Mutations in an antibody Fv against a DUF3892 family protein

The target was a DUF3892 family protein: MSKWPDYVITAVRYDGDTIERVRVYEGDGEQLTDRQTRSRTAVMLSLFVQRDYCTAYQDGNGEWRKGADVETVDVDGTTYIRTDGNDIASDDLGELPDF

The starting Fv, with heavy chain (HC) and light chain (LC) each numbered sequentially, was: VH: EVQLVQSGAEVKKPGESLKISCKGSGYTSTNGVFGWVRQMPGKGLEWMGLIILNVGDTEYSPSFQGQVTISADKSITTAYLQWSSLKASDTAMYYCARSDPRRFFKYDSWGQGTLVTVSS VL: DIVMTQTPLSSPVTLGQPASISCRSSQSIADVKGDSFLSWLQQRPGQPPRLLIYEVSNRDSGVPDRFSGSGAGTDFTLKISRVEAEDVGVYYCMQSTYETSTFGGGTKVEIK

This is the structural model for those sequences.
Amino acid sequence: MSKWPDYVITAVRYDGDTIERVRVYEGDGEQLTDRQTRSRTAVMLSLFVQRDYCTAYQDGNGEWRKGADVETVDVDGTTYIRTDGNDIASDDLGELPDF
Amino acid sequence: EVQLVQSGAEVKKPGESLKISCKGSGYTSTNGVFGWVRQMPGKGLEWMGLIILNVGDTEYSPSFQGQVTISADKSITTAYLQWSSLKASDTAMYYCARSDPRRFFKYDSWGQGTLVTVSS
Amino acid sequence: DIVMTQTPLSSPVTLGQPASISCRSSQSIADVKGDSFLSWLQQRPGQPPRLLIYEVSNRDSGVPDRFSGSGAGTDFTLKISRVEAEDVGVYYCMQSTYETSTFGGGTKVEIK
């Protein structure tokens, strides 16, 4: 069982109620590599082809700690990206820094 | 049978607006990705961008960002490609493609093409 | 941007003989799980594109088994084991691993 899922989101930029872009790392099982920026569209396509995402935050020592799993929710025929699983018509990745 | 049917050929003047369509029928799901492809006369295929039908998210190739608008009406399983001000260099054949709803990167359905002619 | 380079540009082939088309990407198109979303399309004269191969090596429904795809990383190949008259047209590789797809420049297969 890998320590990290396929992608790990460490920062988010919103445009209103939806994600504009996220900062992500690739999880290679043990390490976070290849920091990149992904659009909402790229995240959504990845989720639809069953790539797993989680959030992460740095602790007081600068080490990455797993946050929450990222899921999709459908609200009135529209799909949103959330970590809490709530049926709210907005994206929400919890407490992540802006970038 | 599953089909993508595009709107008919267009003859326009520079500066005019245009919206062409690609309607899917015979599919068991309205989910999927619609892509738009340009083929200039005598040239190869160029990816313009896509829309995720059930979400409305778009992604454009860099050379087409800001040049066209991709949109959809999921209630009628239709994607659109739109110009606000056509140029003579927009003269081309435009194809739409749709992904298999279980394999979002498998573009197994293709429209017949819409020829757009913009005469200066 | 991912650049896809196809060779040859033109492949005149005697009926019944093999054809081989190469596609090379400017960087790896394997995603985080090692999957490459590389497709091969056929465009017969005057027709829209048609999917032949998806995910490197899988034939789409109704595609004859004389078409096969292979490759990994940056180097991919489409082979036609015995070219038939109906195979005349232009063949394109297409990567979709990243959110912005890109096509190769095309390879024209013709009967000599």

All structures, and all verdicts on whether a mutation helped, hurt or made no difference to binding, came from computation rather than measurement.

The first mutant carried HC P101N in CDR-H3, where Pro101 had no steady contact with the target. It was predicted to bind better than the starting Fv and became the reference, the design on which further mutants were built and against which they were judged. Asn101 only grazed target Phe48 and Val49, but HC Val33 now packed against target Leu45, and HC Arg102 against target Phe48. Removing the rigid proline may have let the surrounding loops settle onto the target's helix.

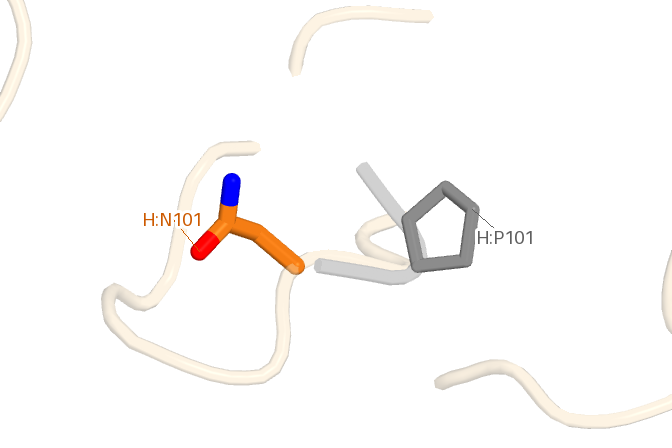
HC P101N, with the old side chain gray and the new one orange; target residues, blue in the close-ups, were too distant to draw here. Throughout, dashed lines are the polar contacts of just the one model drawn; the text follows the consensus of the predictions, so the two can differ.

HC T58N changed a CDR-H2 threonine whose backbone hydrogen-bonded to target Thr41. Predicted binding was about the same, and the reference was kept. Asn58 made the same bond, probably because a main-chain interaction depends little on the side chain.

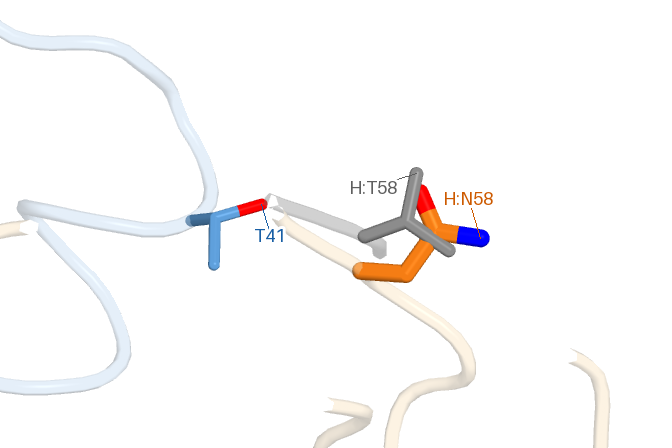
HC T58N beside target Thr41.

In HC D57E + HC D100S, the original Asp57 formed a salt bridge with target Arg40 and lay against target Thr41, while Asp100 only brushed target Phe48. The pair was predicted to destabilize the complex and was dropped. Glu57 kept both interactions, and Ser100 had no steady target contact. The contacts did not explain the loss or show which mutation caused it.

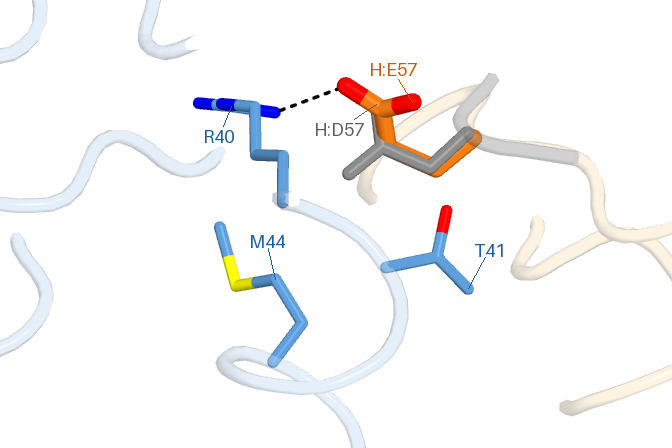
HC D57E with target Arg40, Thr41 and Met44.

HC V55A + HC F104V replaced a CDR-H2 valine resting on target Met44 and a CDR-H3 phenylalanine that, in the reference, scarcely reached target Val49. This mutant was predicted to strengthen binding, and both mutations were carried forward. Val104 packed against target Leu45 and Phe48, while Ala55 only skimmed target Arg40, Met44 and Thr79. HC Asn54 gained a backbone-to-backbone hydrogen bond with target Thr79, and LC Phe37 met target Val49, although the contacts gained earlier by HC Val33 and Arg102 disappeared. Smaller side chains may have allowed a closer fit, but neither mutation was tested alone.

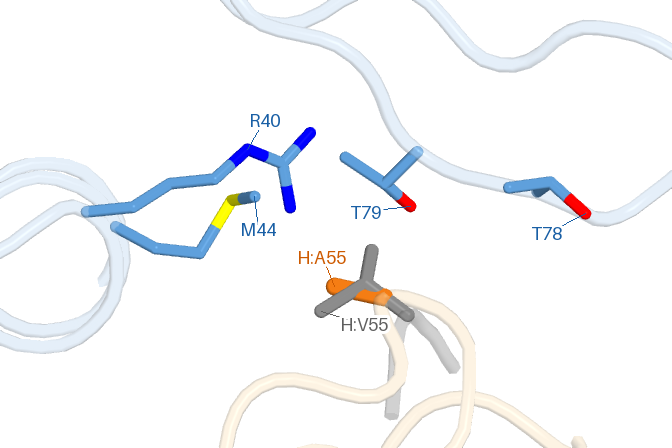
HC V55A with target Arg40, Met44, Thr78 and Thr79.

LC V32Y altered a CDR-L1 valine nestled against target Asp6, Tyr7 and Glu26. The mutant was predicted to bind worse, so valine stayed. Tyr32 still touched target Asp6 and hydrogen-bonded to the backbone of target Gly27, but lost the other packing. A large, rigid ring probably fitted this patch poorly.

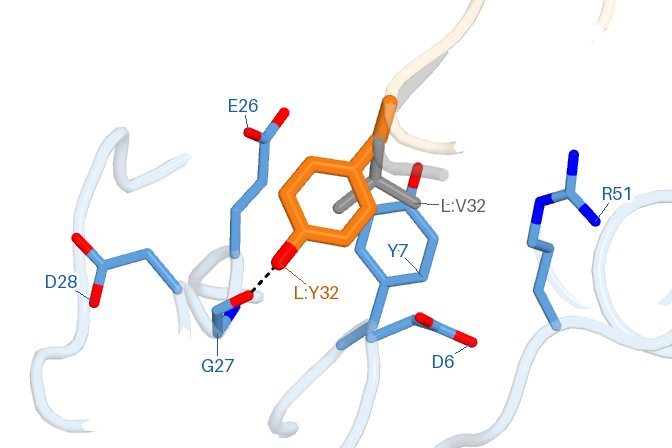
LC V32Y among target Asp6, Tyr7, Glu26 and Gly27.

HC F105Y added a hydroxyl to a CDR-H3 ring that lay on target Leu45 and Val49. The predicted stability of the complex was essentially unchanged, and Phe105 was retained. Tyr105 covered the same residues, suggesting that the ring did the work and the hydroxyl was merely tolerated.

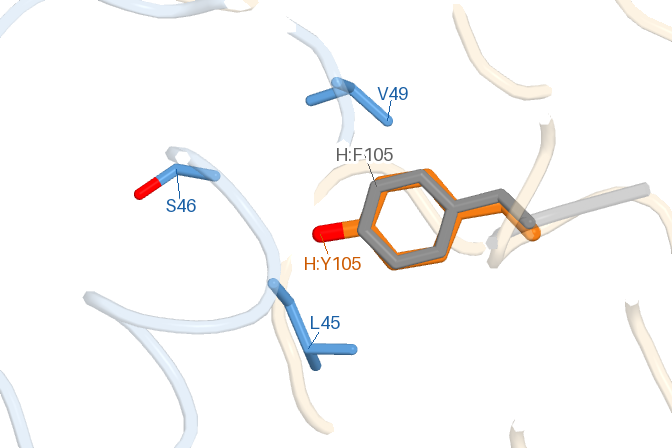
HC F105Y with target Leu45, Ser46 and Val49.

Next, HC D57S removed the aspartate that packed against target Arg40 and Thr41 and formed a salt bridge with the arginine. The mutation was predicted to stabilize the complex and entered the reference. Ser57 hydrogen-bonded to target Arg40 and still touched Thr41. Nearby, HC Ile52 gained packing against target Phe48, and HC Ala55 against target Met44. A small, neutral residue may have let CDR-H2 sit closer to the helix. Stripping water from a carboxylate is also costly, and a salt bridge does not always repay that cost.

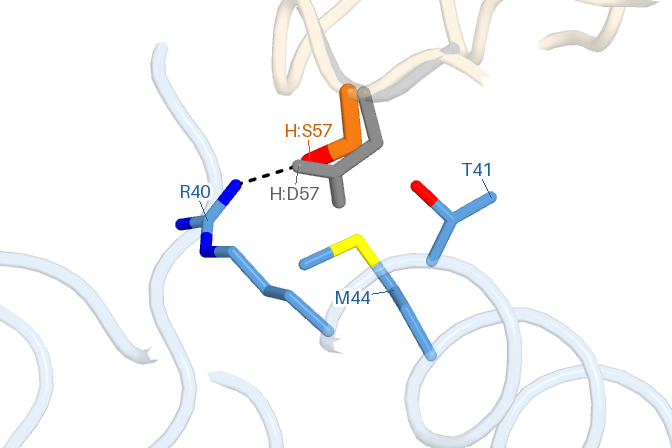
HC D57S with target Arg40, Thr41 and Met44.

HC S57D + LC V32S exchanged the serine contacting target Arg40 and Thr41, along with the valine on target Asp6, Tyr7 and Glu26. Binding was predicted to weaken greatly, and the reference stood. Asp57 restored the salt bridge, while Ser32 made only glancing contact with the valine's partners. Undoing the previous gain probably explained part of the decline, and lost CDR-L1 packing may have added to it.

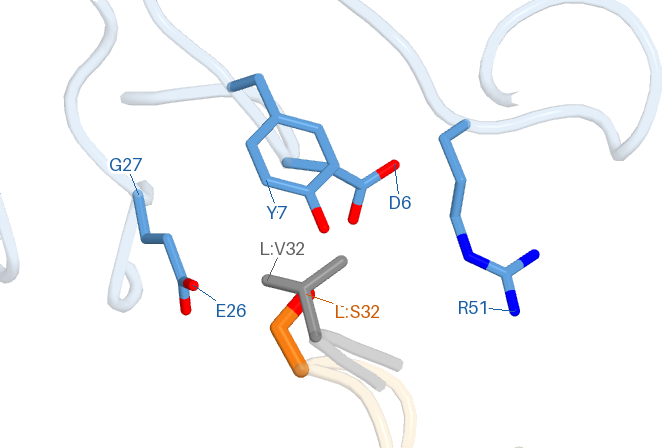
LC V32S among target Asp6, Tyr7, Glu26, Gly27 and Arg51.

LC V32R put a long, positive side chain in place of the same valine on target Asp6, Tyr7 and Glu26. It was predicted to bind about as well as the reference and was not adopted. Arg32 packed against target Tyr7 and Glu26, formed a salt bridge with the latter and hydrogen-bonded to the target's Gly27 backbone. LC Tyr98 also gained contact with target Arg38, Ala42 and Ser46. The cost of immobilizing a flexible side chain, and the lost packing against target Asp6, may have offset these additions.

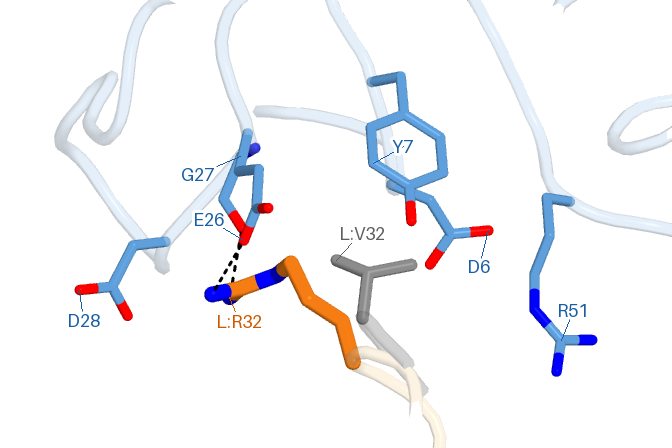
LC V32R among target Asp6, Tyr7, Glu26 and Gly27.

HC A55Y + LC E99L changed the alanine touching target Met44 and a CDR-L3 glutamate touching target Ala42. Together they were predicted to destabilize the complex severely, and neither was kept. Both new side chains reached further, Tyr55 to target Met44, Phe48 and Thr79, and Leu99 to target Thr41, Ala42 and Leu45. However, the hydrogen bonds from HC Asn54 to target Thr79 and from HC Lys74 to target Thr78 were lost. The tyrosine may have wedged CDR-H2 away from that strand, though removal of the LC charge could also have mattered.

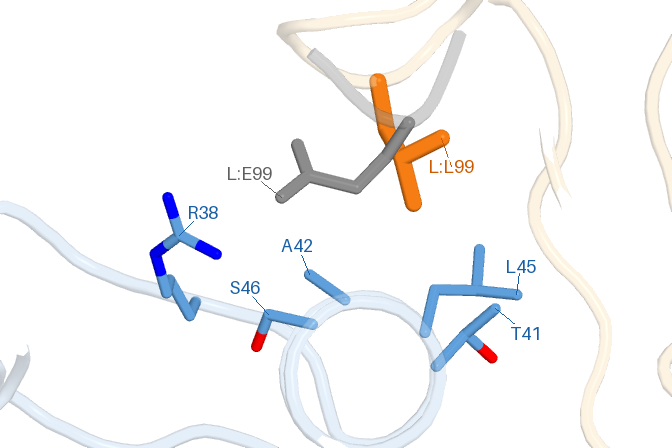
LC E99L with target Arg38, Thr41, Ala42, Leu45 and Ser46.

LC D31L replaced an aspartate that formed a salt bridge with target Arg51. The prediction showed no real change in binding, and Asp31 remained. Leu31 hardly touched the arginine, and packing was lost between LC Val32 and target Glu26 and between LC Lys33 and target Asp6. In possible compensation, LC Tyr98 hydrogen-bonded to target Tyr7 and packed against both it and target Arg38.

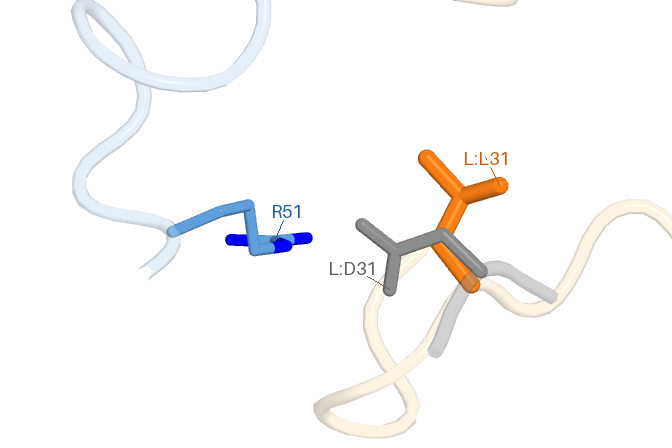
LC D31L beside target Arg51.

LC D35E lengthened the other aspartate paired with target Arg51. This was predicted to leave binding much as it was, so the reference did not change. Glu35 preserved the salt bridge, presumably because the flexible arginine could accommodate either length.

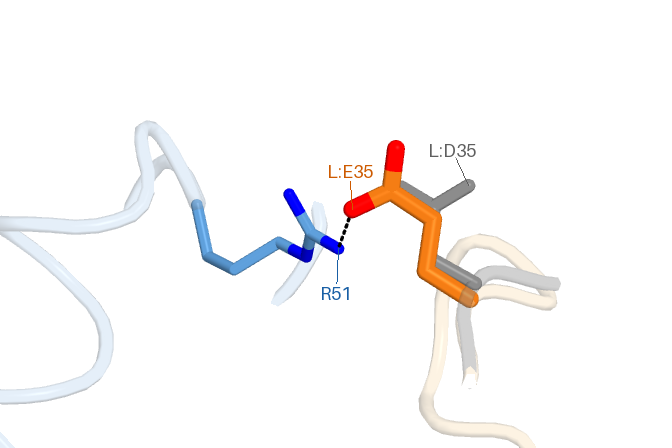
LC D35E beside target Arg51.

HC F105I + LC D35L removed both the ring on target Leu45 and Val49 and that same aspartate facing target Arg51. Predicted to bind worse, the mutant was set aside. Ile105 held only target Val49, and Leu35 barely reached the arginine. HC Val104 also lost its packing against target Leu45 and Phe48, although HC Lys74 gained some against target Thr78. Thinner coverage of the helix, the missing salt bridge or both could have been responsible.

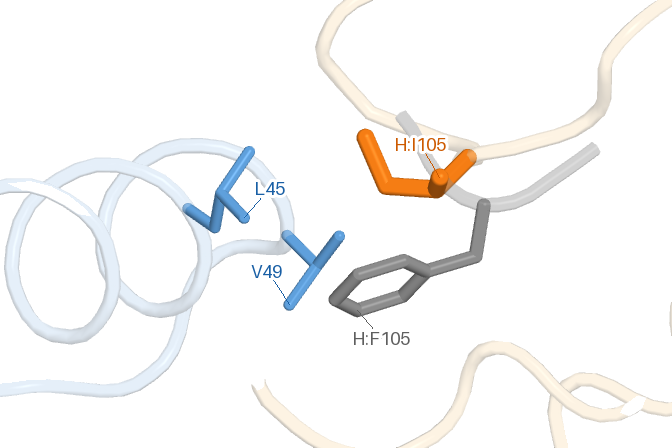
HC F105I with target Leu45 and Val49.

LC A30V enlarged a CDR-L1 residue that had no consistent target contact. It was predicted neither to strengthen nor to weaken binding appreciably, and was left out. Val30 made no steady contact either, which probably accounted for the indifference.

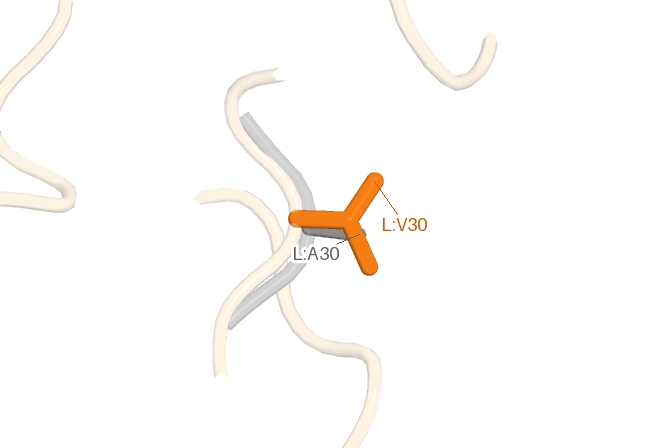
LC A30V, with no target residue near enough to draw.

HC V104I + LC V32W enlarged two valines, the first on target Leu45 and Phe48 and the second on target Asp6, Tyr7 and Glu26. The combination was predicted to weaken binding, and both valines stayed. Ile104 and Trp32 kept all these partners, and the tryptophan added target Gly27, so the contacts alone gave no explanation. A poor fit for the ring would agree with LC V32Y, but an effect of the isoleucine could not be excluded.

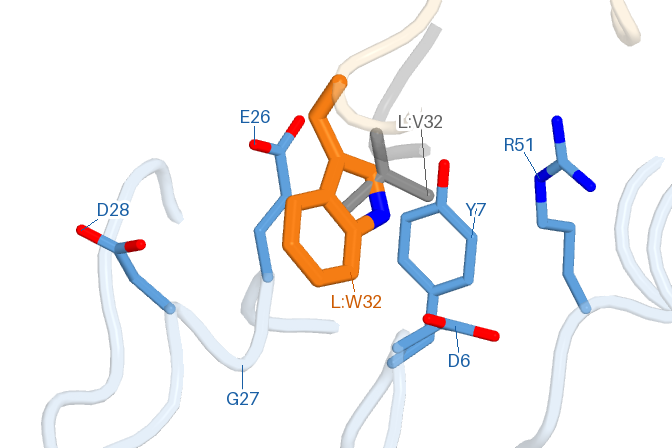
LC V32W among target Asp6, Tyr7, Glu26 and Gly27.

HC S57A took the hydroxyl from the serine that hydrogen-bonded to target Arg40 and leaned on Thr41. The complex was predicted to be about equally stable, and serine was kept. Ala57 retained only the packing against target Thr41. Serine's advantage over aspartate therefore seemed to come from being small and uncharged rather than from its hydrogen bond.

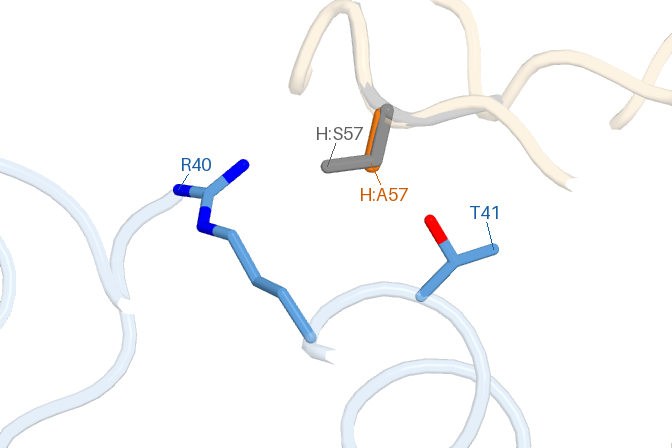
HC S57A with target Arg40 and Thr41.

The best design overall carried HC P101N + HC V55A + HC F104V + HC D57S and was predicted to bind far better than the starting Fv: VH: EVQLVQSGAEVKKPGESLKISCKGSGYTSTNGVFGWVRQMPGKGLEWMGLIILNAGSTEYSPSFQGQVTISADKSITTAYLQWSSLKASDTAMYYCARSDNRRVFKYDSWGQGTLVTVSS VL: DIVMTQTPLSSPVTLGQPASISCRSSQSIADVKGDSFLSWLQQRPGQPPRLLIYEVSNRDSGVPDRFSGSGAGTDFTLKISRVEAEDVGVYYCMQSTYETSTFGGGTKVEIK

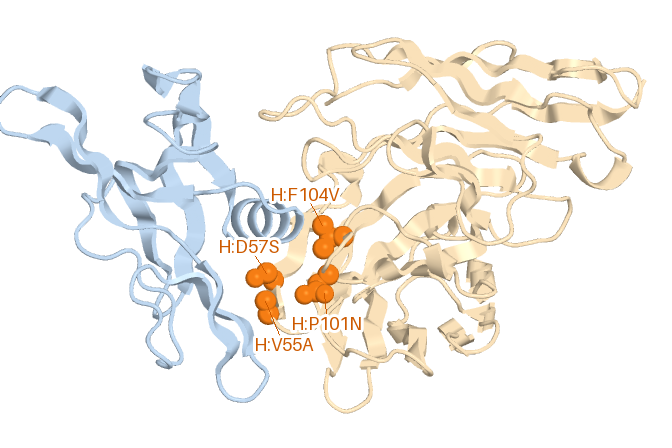
The final complex, with the target pale blue, the Fv pale orange and side chains that differ from the start as orange spheres.

The predictions favored hydrophobic coverage of the target helix bearing Met44, Leu45, Phe48 and Val49, supplied by HC Leu50, Ile52, Ala55, Val104 and Phe105 and by LC Phe37. Alanine at HC 55 and valine at HC 104 were favored as a pair, phenylalanine or tyrosine served at HC 105, and asparagine was preferred to proline at HC 101. Beside target Arg40, HC 57 was best small and neutral. Hydrogen bonds bordered this core, linking HC Asn54 and Lys74 to target Thr79 and Thr78, and HC Thr58 and Glu59 to target Thr41 and Ser39.

On the LC side, the models favored a residue at position 32 that packed against target Tyr7 and Glu26 without an aromatic ring, either valine or arginine. LC Lys33 paired with target Asp6, and LC Asp31 and Asp35 with target Arg51; either acid served at LC 35, while the charge at LC 31 was dispensable. The predictions argued against aspartate at HC 57 and tyrosine at LC 32. Less certainly, since the evidence came from double mutants, they disfavored serine or tryptophan at LC 32, bulk at HC 55 combined with leucine at LC 99, and losing the HC 105 ring together with the LC 35 charge.